An antibody Fv against a Streptomyces Rieske subunit

The starting design was an antibody Fv modelled against the Rieske iron-sulfur subunit of the Streptomyces cytochrome bc1 complex, where it sat mostly on surface loops. Nothing was measured in the lab: all structures and outcomes were computed.

Target sequence: MVVTQPTAGEFKAFSAVCTHQGCLVNKVADGTIDCPCHGSKYRIADGSVAHGPATRPLPAEEIIVSGESITLA

Starting design: VH: EVQLVQSGAEVKKPGASVKVSCKASGFTFTYLFMHWVRQRPGQGLEWIGWINPYDGYTMFDPKFQGKARITVDASISTAYLELSRLRSDDTAVYYCSRSGLDYWGQGTLVTVSS VL: AVVMTQTPLSLPVTLGQPASISCKSSQSLVYGDRPAFVNWFQQRPGQSPKRLIYLASNRDSGVPDRFSGSGSGTDFTLKISRVEAEDLGVYYCWQDLDDPLTFGQGTKLEIK

Structure prediction before any mutation:
């Protein structure tokens, strides 16, 4: 699971498995979630593809935010 | 150390089905795709498809749509390939591999003969 | 589907001499500024395939530096600078830009 904060206090969660060829994404920086294998990038707000070769978005996951804790729903 | 250990050889008659297993160890099973690839006698490699063990999503070469089914049991870190309506030209070694195709199972010979 | 075409299909060589295998794809394997999405296997007799090269030119861990990959666009080459007896087997190129993943036909390296 990858957790992002597109705006202050608003958290999003996505699958960490790259939709291109199944590498684990390893970086969240500069508004994207990045896969190291082939260079796919996904937007932190909704998991949509920002840069290919991936063509499908990262699946979203539901989370519970309680204080400083984040857990899967 | 990454290991992929496959089930043993199978002998089947035309029209039957077969289910080959691939047990993974040495990595987190749900973090990578599992691929299936076959190699017919004296021939090259043919990609069958992959599964994402995290969500069960699959992708197949069109020639295997409706012929192959790929599933997982994540509780035992195992992927399965099921082939239906077997024909003699389905005789092959079937391999599992993970994302990047960097580690491979030992292969499972499936022989289809009358 | 991307077609991968290897030449030659059979390559007899003398130990200690260089070997070169060509792989051509039916479409460009370059996406953006990344290396081409072409990779190479070695399959020794009776064994599973072993990845040698990924992303056109990166050697996997444990692969001797006598193996090198190169090329761009649609034309790729695997070279062995000095063939050793242990290099016997079949070599495949393959692409992972698009599904379905596709392989070349294989090049059988035979030592004279």
């Amino acid at each position: 699971m990858v957790v992002t904060q597109p705006t202050a206090g608003e958290f999003k969660a996505f699958s960490a498995v790259c939709t291109h060829q199944g590498c684990l994404v390893n970086k969240v920086a500069d508004g994207t979630i990045d896969c190291p294998c082939h260079g796919s990038k996904y937007r932190i707000a909704d998991g949509s593809v920002a840069h290919g070769p991936a063509t499908r978005p990262l699946p979203a996951e539901e989370i519970i935010v309680s204080g400083e804790s984040i857990t899967l729903a | 150390e990454v290991q992929l250990v496959q089930s043993g050889a199978e002998v089947k008659k035309p029209g039957a089905s077969v289910k080959v297993s691939c047990k993974a160890s040495g990595f987190t099973f749900t973090y990578l795709f599992m691929h299936w690839v076959r190699q017919r006698p004296g021939q090259g490699l043919e990609w069958i498809g992959w599964i994402n063990p995290y969500d069960g999503y699959t992708m197949f070469d069109p020639k295997f749509q409706g012929k192959a089914r790929i599933t997982v049991d994540a509780s035992i870190s195992t992927a399965y390939l099921e082939l239906s309506r077997l024909r003699s030209d389905d005789t092959a070694v079937y391999y599992c591999s993970r994302s990047g195709l960097d580690y491979w199972g030992q292969g499972t010979l499936v022989t289809v003969s009358s | 589907a991307v077609v991968m075409t290897q030449t030659p299909l059979s390559l007899p060589v003398t130990l200690g001499q260089p070997a070169s295998i060509s792989c051509k794809s039916s479409q460009s394997l370059v996406y953006g500024d990344r290396p081409a999405f072409v990779n190479w296997f070695q399959q020794r007799p009776g064994q599973s395939p072993k990845r040698l090269i990924y992303l056109a030119s990166n050697r996997d861990s444990g692969v001797p530096d006598r193996f090198s990959g190169s090329g761009s666009g649609t034309d790729f080459t695997l070279k062995i600078s000095r063939v050793e007896a242990e290099d016997l087997g079949v070599y495949y190129c393959w692409q992972d830009l698009d599904d379905p993943l596709t392989f070349g036909q294989g090049t059988k390296l035979e030592i004279k």

Numbering is sequential along each chain; H: and L: mark the binder's heavy and light chains, and unprefixed residues are the target's.

On the heavy side, H:F33 lay across V17, T19, Q21 and G22, with H:Y31 against L24 and H:S99 hydrogen bonded to the backbone of Q21 and G22. H:Y54 reached S15 and E61, and H:Y57 rested on R56. On the light side, L:Y31, L:R34 and L:F37 covered P36 to G39 and H51 to P53, while L:D96, L:L97 and L:D99 made hydrogen bonds around H20, Q21 and H38. This was the first working design.

1. Y to T at position L:31, together with D to H at L:99, was predicted to impair binding severely. The tyrosine had covered H51, G52 and P53 and bonded to the G52 backbone, and the aspartate had bonded to Q21. The variant could not be placed reliably. Threonine probably covers less of that loop, but either mutation could have been responsible.

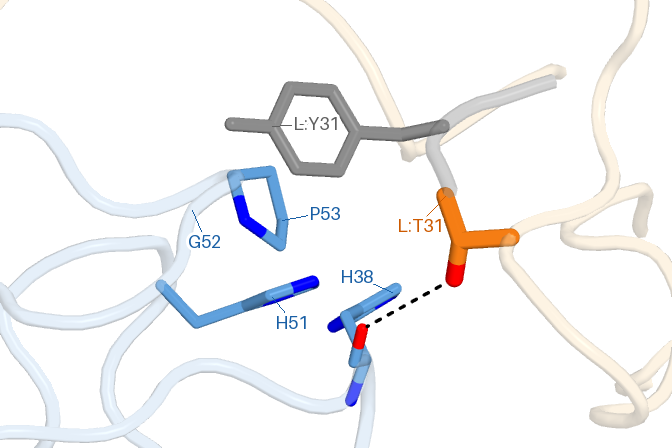
Y to T at L:31 near H38, H51, G52 and P53, with the old side chain gray, the new one orange and target residues blue. Dashes in these pictures mark polar contacts in a single prediction; a bond that most other predictions lack is treated as absent in the text.

2. With Y to H at position H:54, predicted binding was essentially unchanged. Histidine kept a hydrogen bond to E61 but gave up the tyrosine's packing on S15 and E61, suggesting that the polar contact mattered more than ring size.

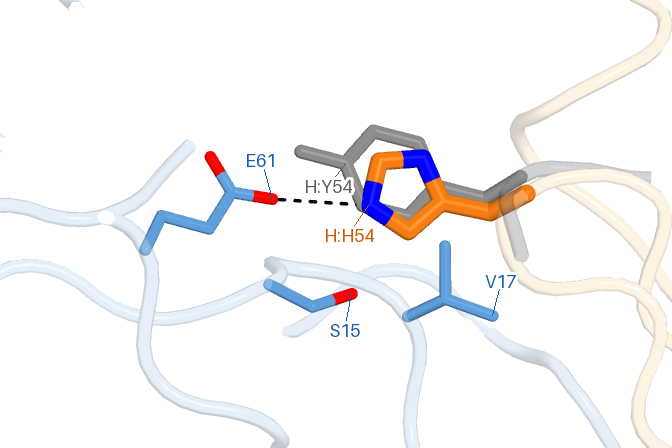
Y to H at H:54, with S15, V17 and E61.

3. Pairing Y to F at position L:31 with D to E at L:99 gave a much poorer predicted binder, with no dependable pose. Phenylalanine lacks the hydroxyl that presumably bonded to G52, and glutamate extends the acid that had met Q21. Both changes were chemically mild, and their effects could not be separated.

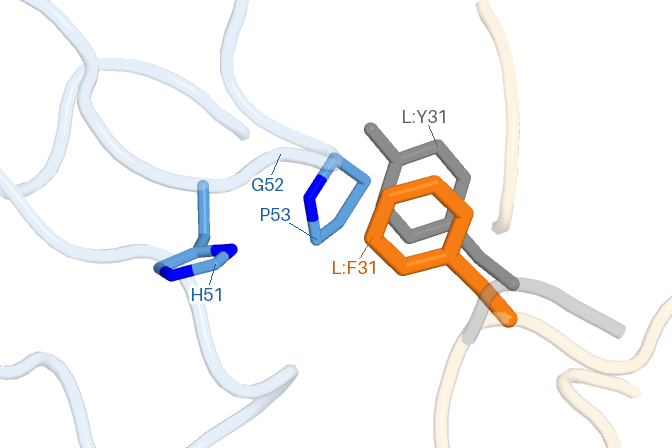
Y to F at L:31, with H51, G52 and P53.

4. R to N at position L:34 reduced predicted binding. Arginine had bonded to the backbone of P36 and C37 while lying against H38 and G39. The new arrangement was uncertain, but asparagine may be too short and polar to cover that surface.

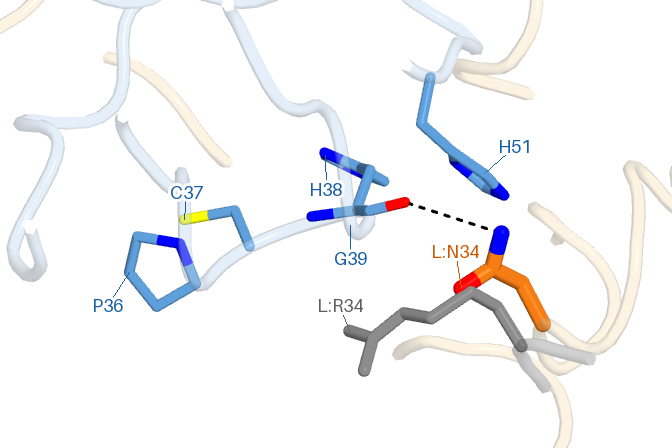
R to N at L:34, with P36, C37, H38, G39 and H51.

5. Predicted binding fell sharply with Y to F at position H:54 plus Y to R at H:57, and the complex lost its defined pose. Phenylalanine has no side-chain donor for E61, and arginine put a positive charge where tyrosine had rested on R56. Either a missing bond or charge repulsion could account for the result.

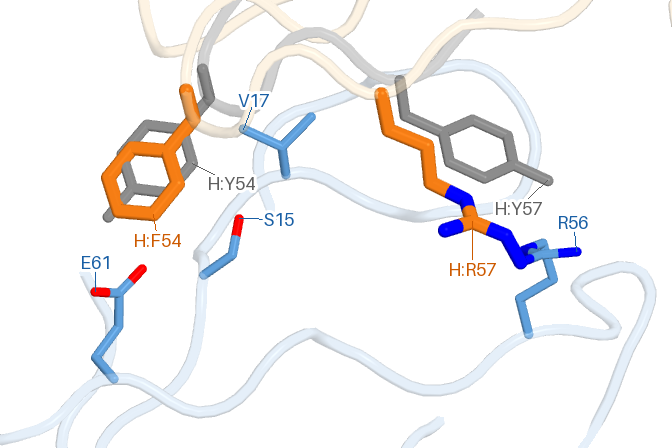
Y to F at H:54 and Y to R at H:57, with S15, V17, R56 and E61.

6. L to I at position H:32 made a far poorer predicted binder. Leucine had only grazed G22, and the variant had no trustworthy placement, so the contacts did not explain the loss. Branching closer to the backbone may have disturbed the loop carrying H:Y31 and H:F33.

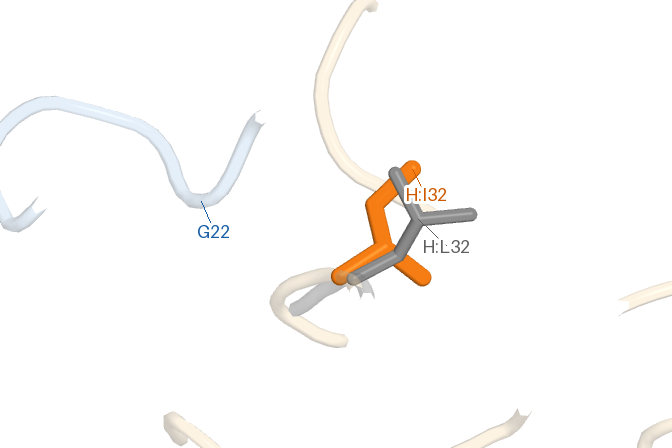
L to I at H:32, with G22.

7. D to S at position L:99, tested alone, was predicted to impair binding. Aspartate had bonded to Q21, whereas the serine variant's position remained unclear. A shorter, neutral side chain may have supported this part of the loop less well.

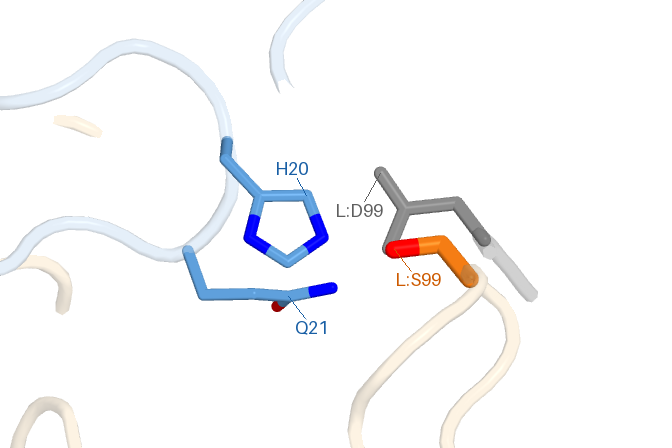
D to S at L:99, with H20 and Q21.

8. Combining Y to R at position H:54 with R to M at L:34 greatly improved predicted binding, and both entered the working design. Arginine replaced the tyrosine's packing and hydrogen bond with a salt bridge to E61, a natural match of charges. Methionine lost the bonds to P36 and C37 but still lay against H38 and G39. Set beside variant 4, this suggested that L:34 needed a long, greasy stretch more than a charge, though neither mutation was tested alone.

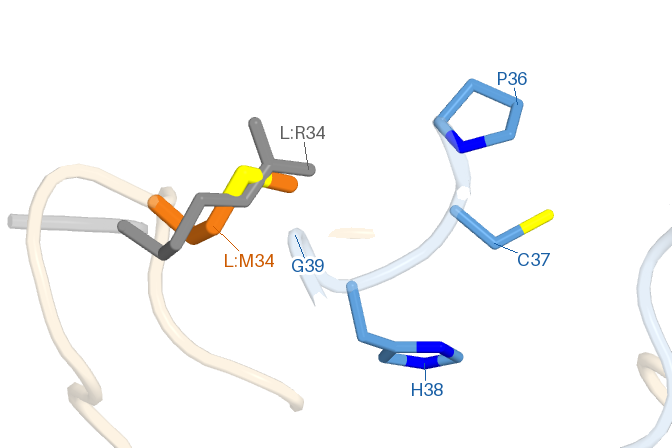
R to M at L:34, with P36, C37, H38 and G39.

9. After L to W at position H:32, predicted binding was greatly reduced and no reliable pose emerged. Again, leucine's glancing contact with G22 explained little. The failure of both isoleucine and tryptophan suggested that the loop depended on leucine's particular shape.

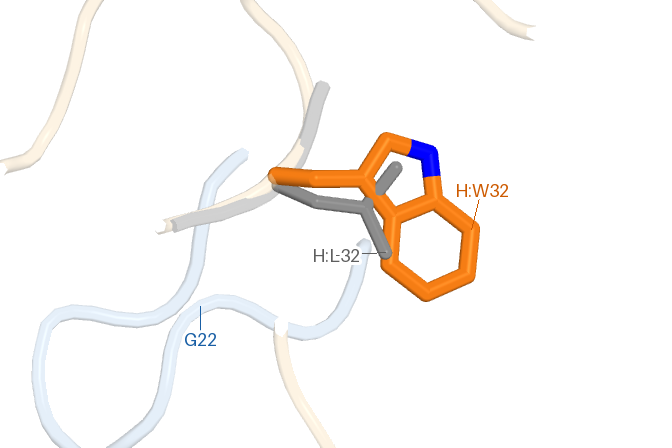
L to W at H:32, with G22.

10. S to F at position H:99, along with G to N at L:32, was predicted to weaken binding drastically. Serine had bonded to the backbone of Q21 and G22, while glycine had just brushed H51. The variant's placement was unresolved. A bulky ring in that close polar contact was a plausible cause, but the asparagine could have contributed.

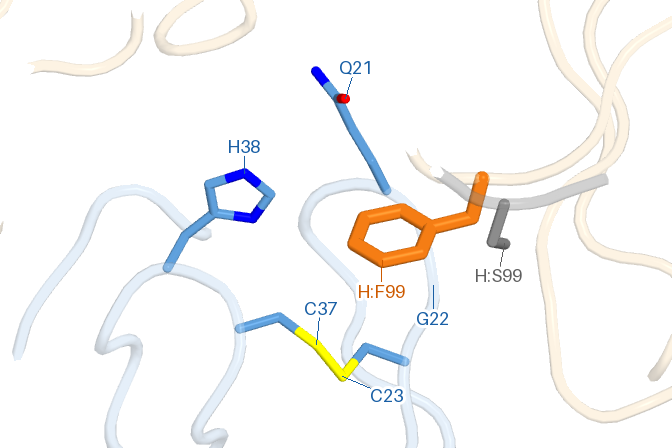
S to F at H:99, with Q21, G22, C23, C37 and H38.

11. D to H at position L:96 produced a much poorer predicted binder that could not be positioned with confidence. Aspartate had packed against and bonded to H38, while its backbone bonded to H20. A small carboxylate probably suited H38 better than a bulkier, largely neutral ring.

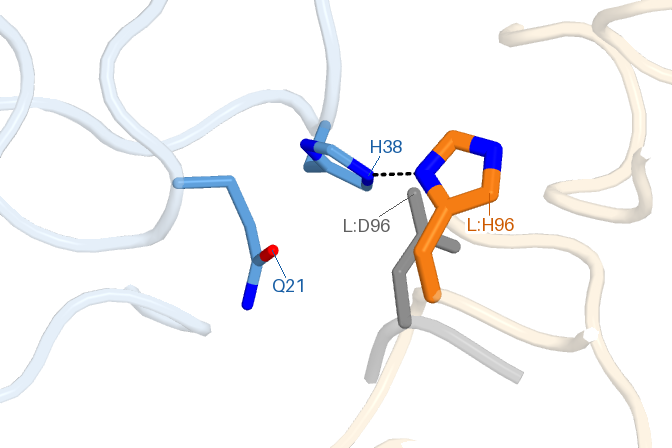
D to H at L:96, with Q21 and H38.

12. P to A at position L:100 improved predicted binding and was carried forward. Neither residue touched the target consistently, but the neighbours changed: L:D96 now packed on Q21, and the backbones of L:D98 and L:D99 bonded to Q21 in place of the earlier L:D99 side-chain bond. Removing proline's constraint probably let CDR-L3 settle differently against the target.

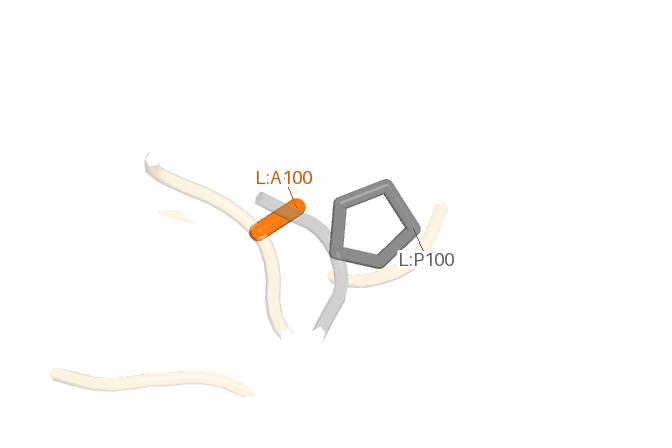
P to A at L:100, with no target residue close enough to be drawn.

13. G to L at position H:100 gave a better predicted binder and joined the working design. Glycine had made no lasting contact, whereas leucine packed on C23. The gain probably came from burying nonpolar surface in previously unused space.

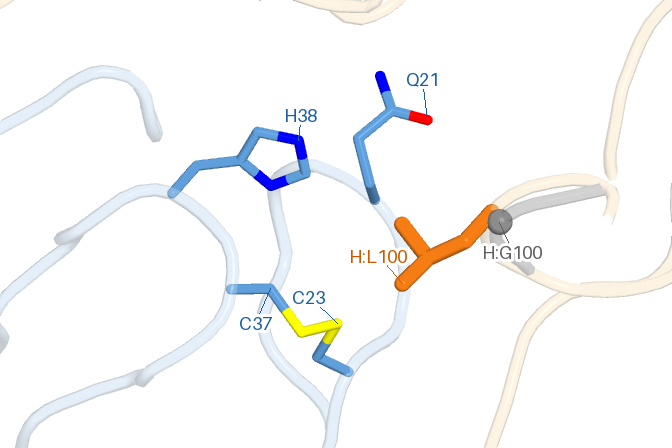
G to L at H:100, with Q21, C23, C37 and H38.

14. Predicted binding stayed about level with G to D at position L:32, which was not kept. Where glycine had skimmed H51, aspartate packed against it and formed a hydrogen bond. Elsewhere, H:S99 picked up packing on G22 and L:M34 lost touch with G39, so gains and losses may have cancelled.

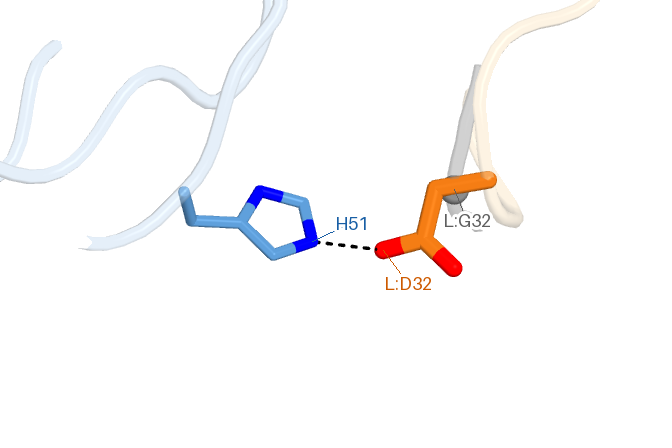
G to D at L:32, with H51.

15. L to M at position L:97 made little difference to predicted binding, and leucine stayed. Both residues bonded to H20 through their backbone, which probably explained why the swap was tolerated.

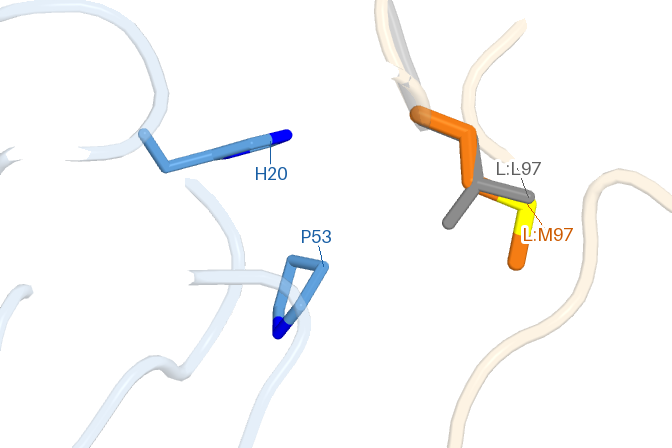
L to M at L:97, with H20 and P53.

The best design was the working design from variant 13, carrying H:R54, H:L100, L:M34 and L:A100. It had a confidently modelled interface and was a far better predicted binder than the start.

Final design: VH: EVQLVQSGAEVKKPGASVKVSCKASGFTFTYLFMHWVRQRPGQGLEWIGWINPRDGYTMFDPKFQGKARITVDASISTAYLELSRLRSDDTAVYYCSRSLLDYWGQGTLVTVSS VL: AVVMTQTPLSLPVTLGQPASISCKSSQSLVYGDMPAFVNWFQQRPGQSPKRLIYLASNRDSGVPDRFSGSGSGTDFTLKISRVEAEDLGVYYCWQDLDDALTFGQGTKLEIK

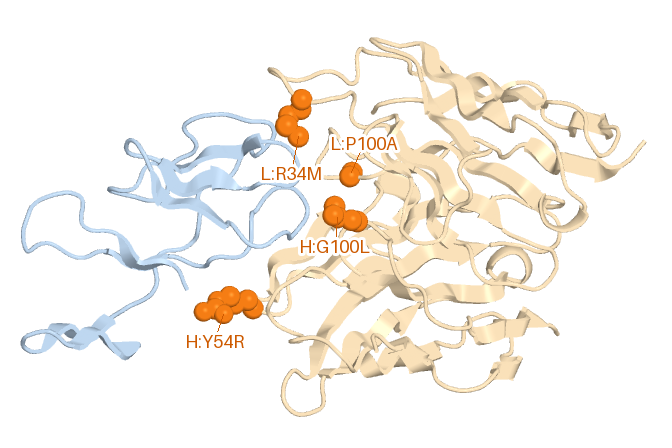
The final complex, with the target pale blue, the binder pale orange and side chains that differ from the start as orange spheres.

For this target, the predictions favored close contact with the loops around H20 to C23 and H38: a small acid at L:96 for H38, serine at H:99 against the Q21 and G22 backbone, and leucine at H:100 on C23. They also favored alanine over proline at L:100, with the CDR-L3 backbone meeting Q21. Around this centre, the best model retained aromatic residues at H:31, H:33, H:57, L:31 and L:37, although none was tested alone. The best pairing put a positive side chain at H:54 opposite E61 and a long nonpolar one at L:34 over H38 and G39.

The predictions disfavored replacing H:L32 with a beta-branched or bulky residue, histidine at L:96, asparagine at L:34 and, in the original loop, serine at L:99. Paired mutations also cast doubt, less firmly, on bulk at H:99, a positive charge facing R56 and the removal of L:Y31.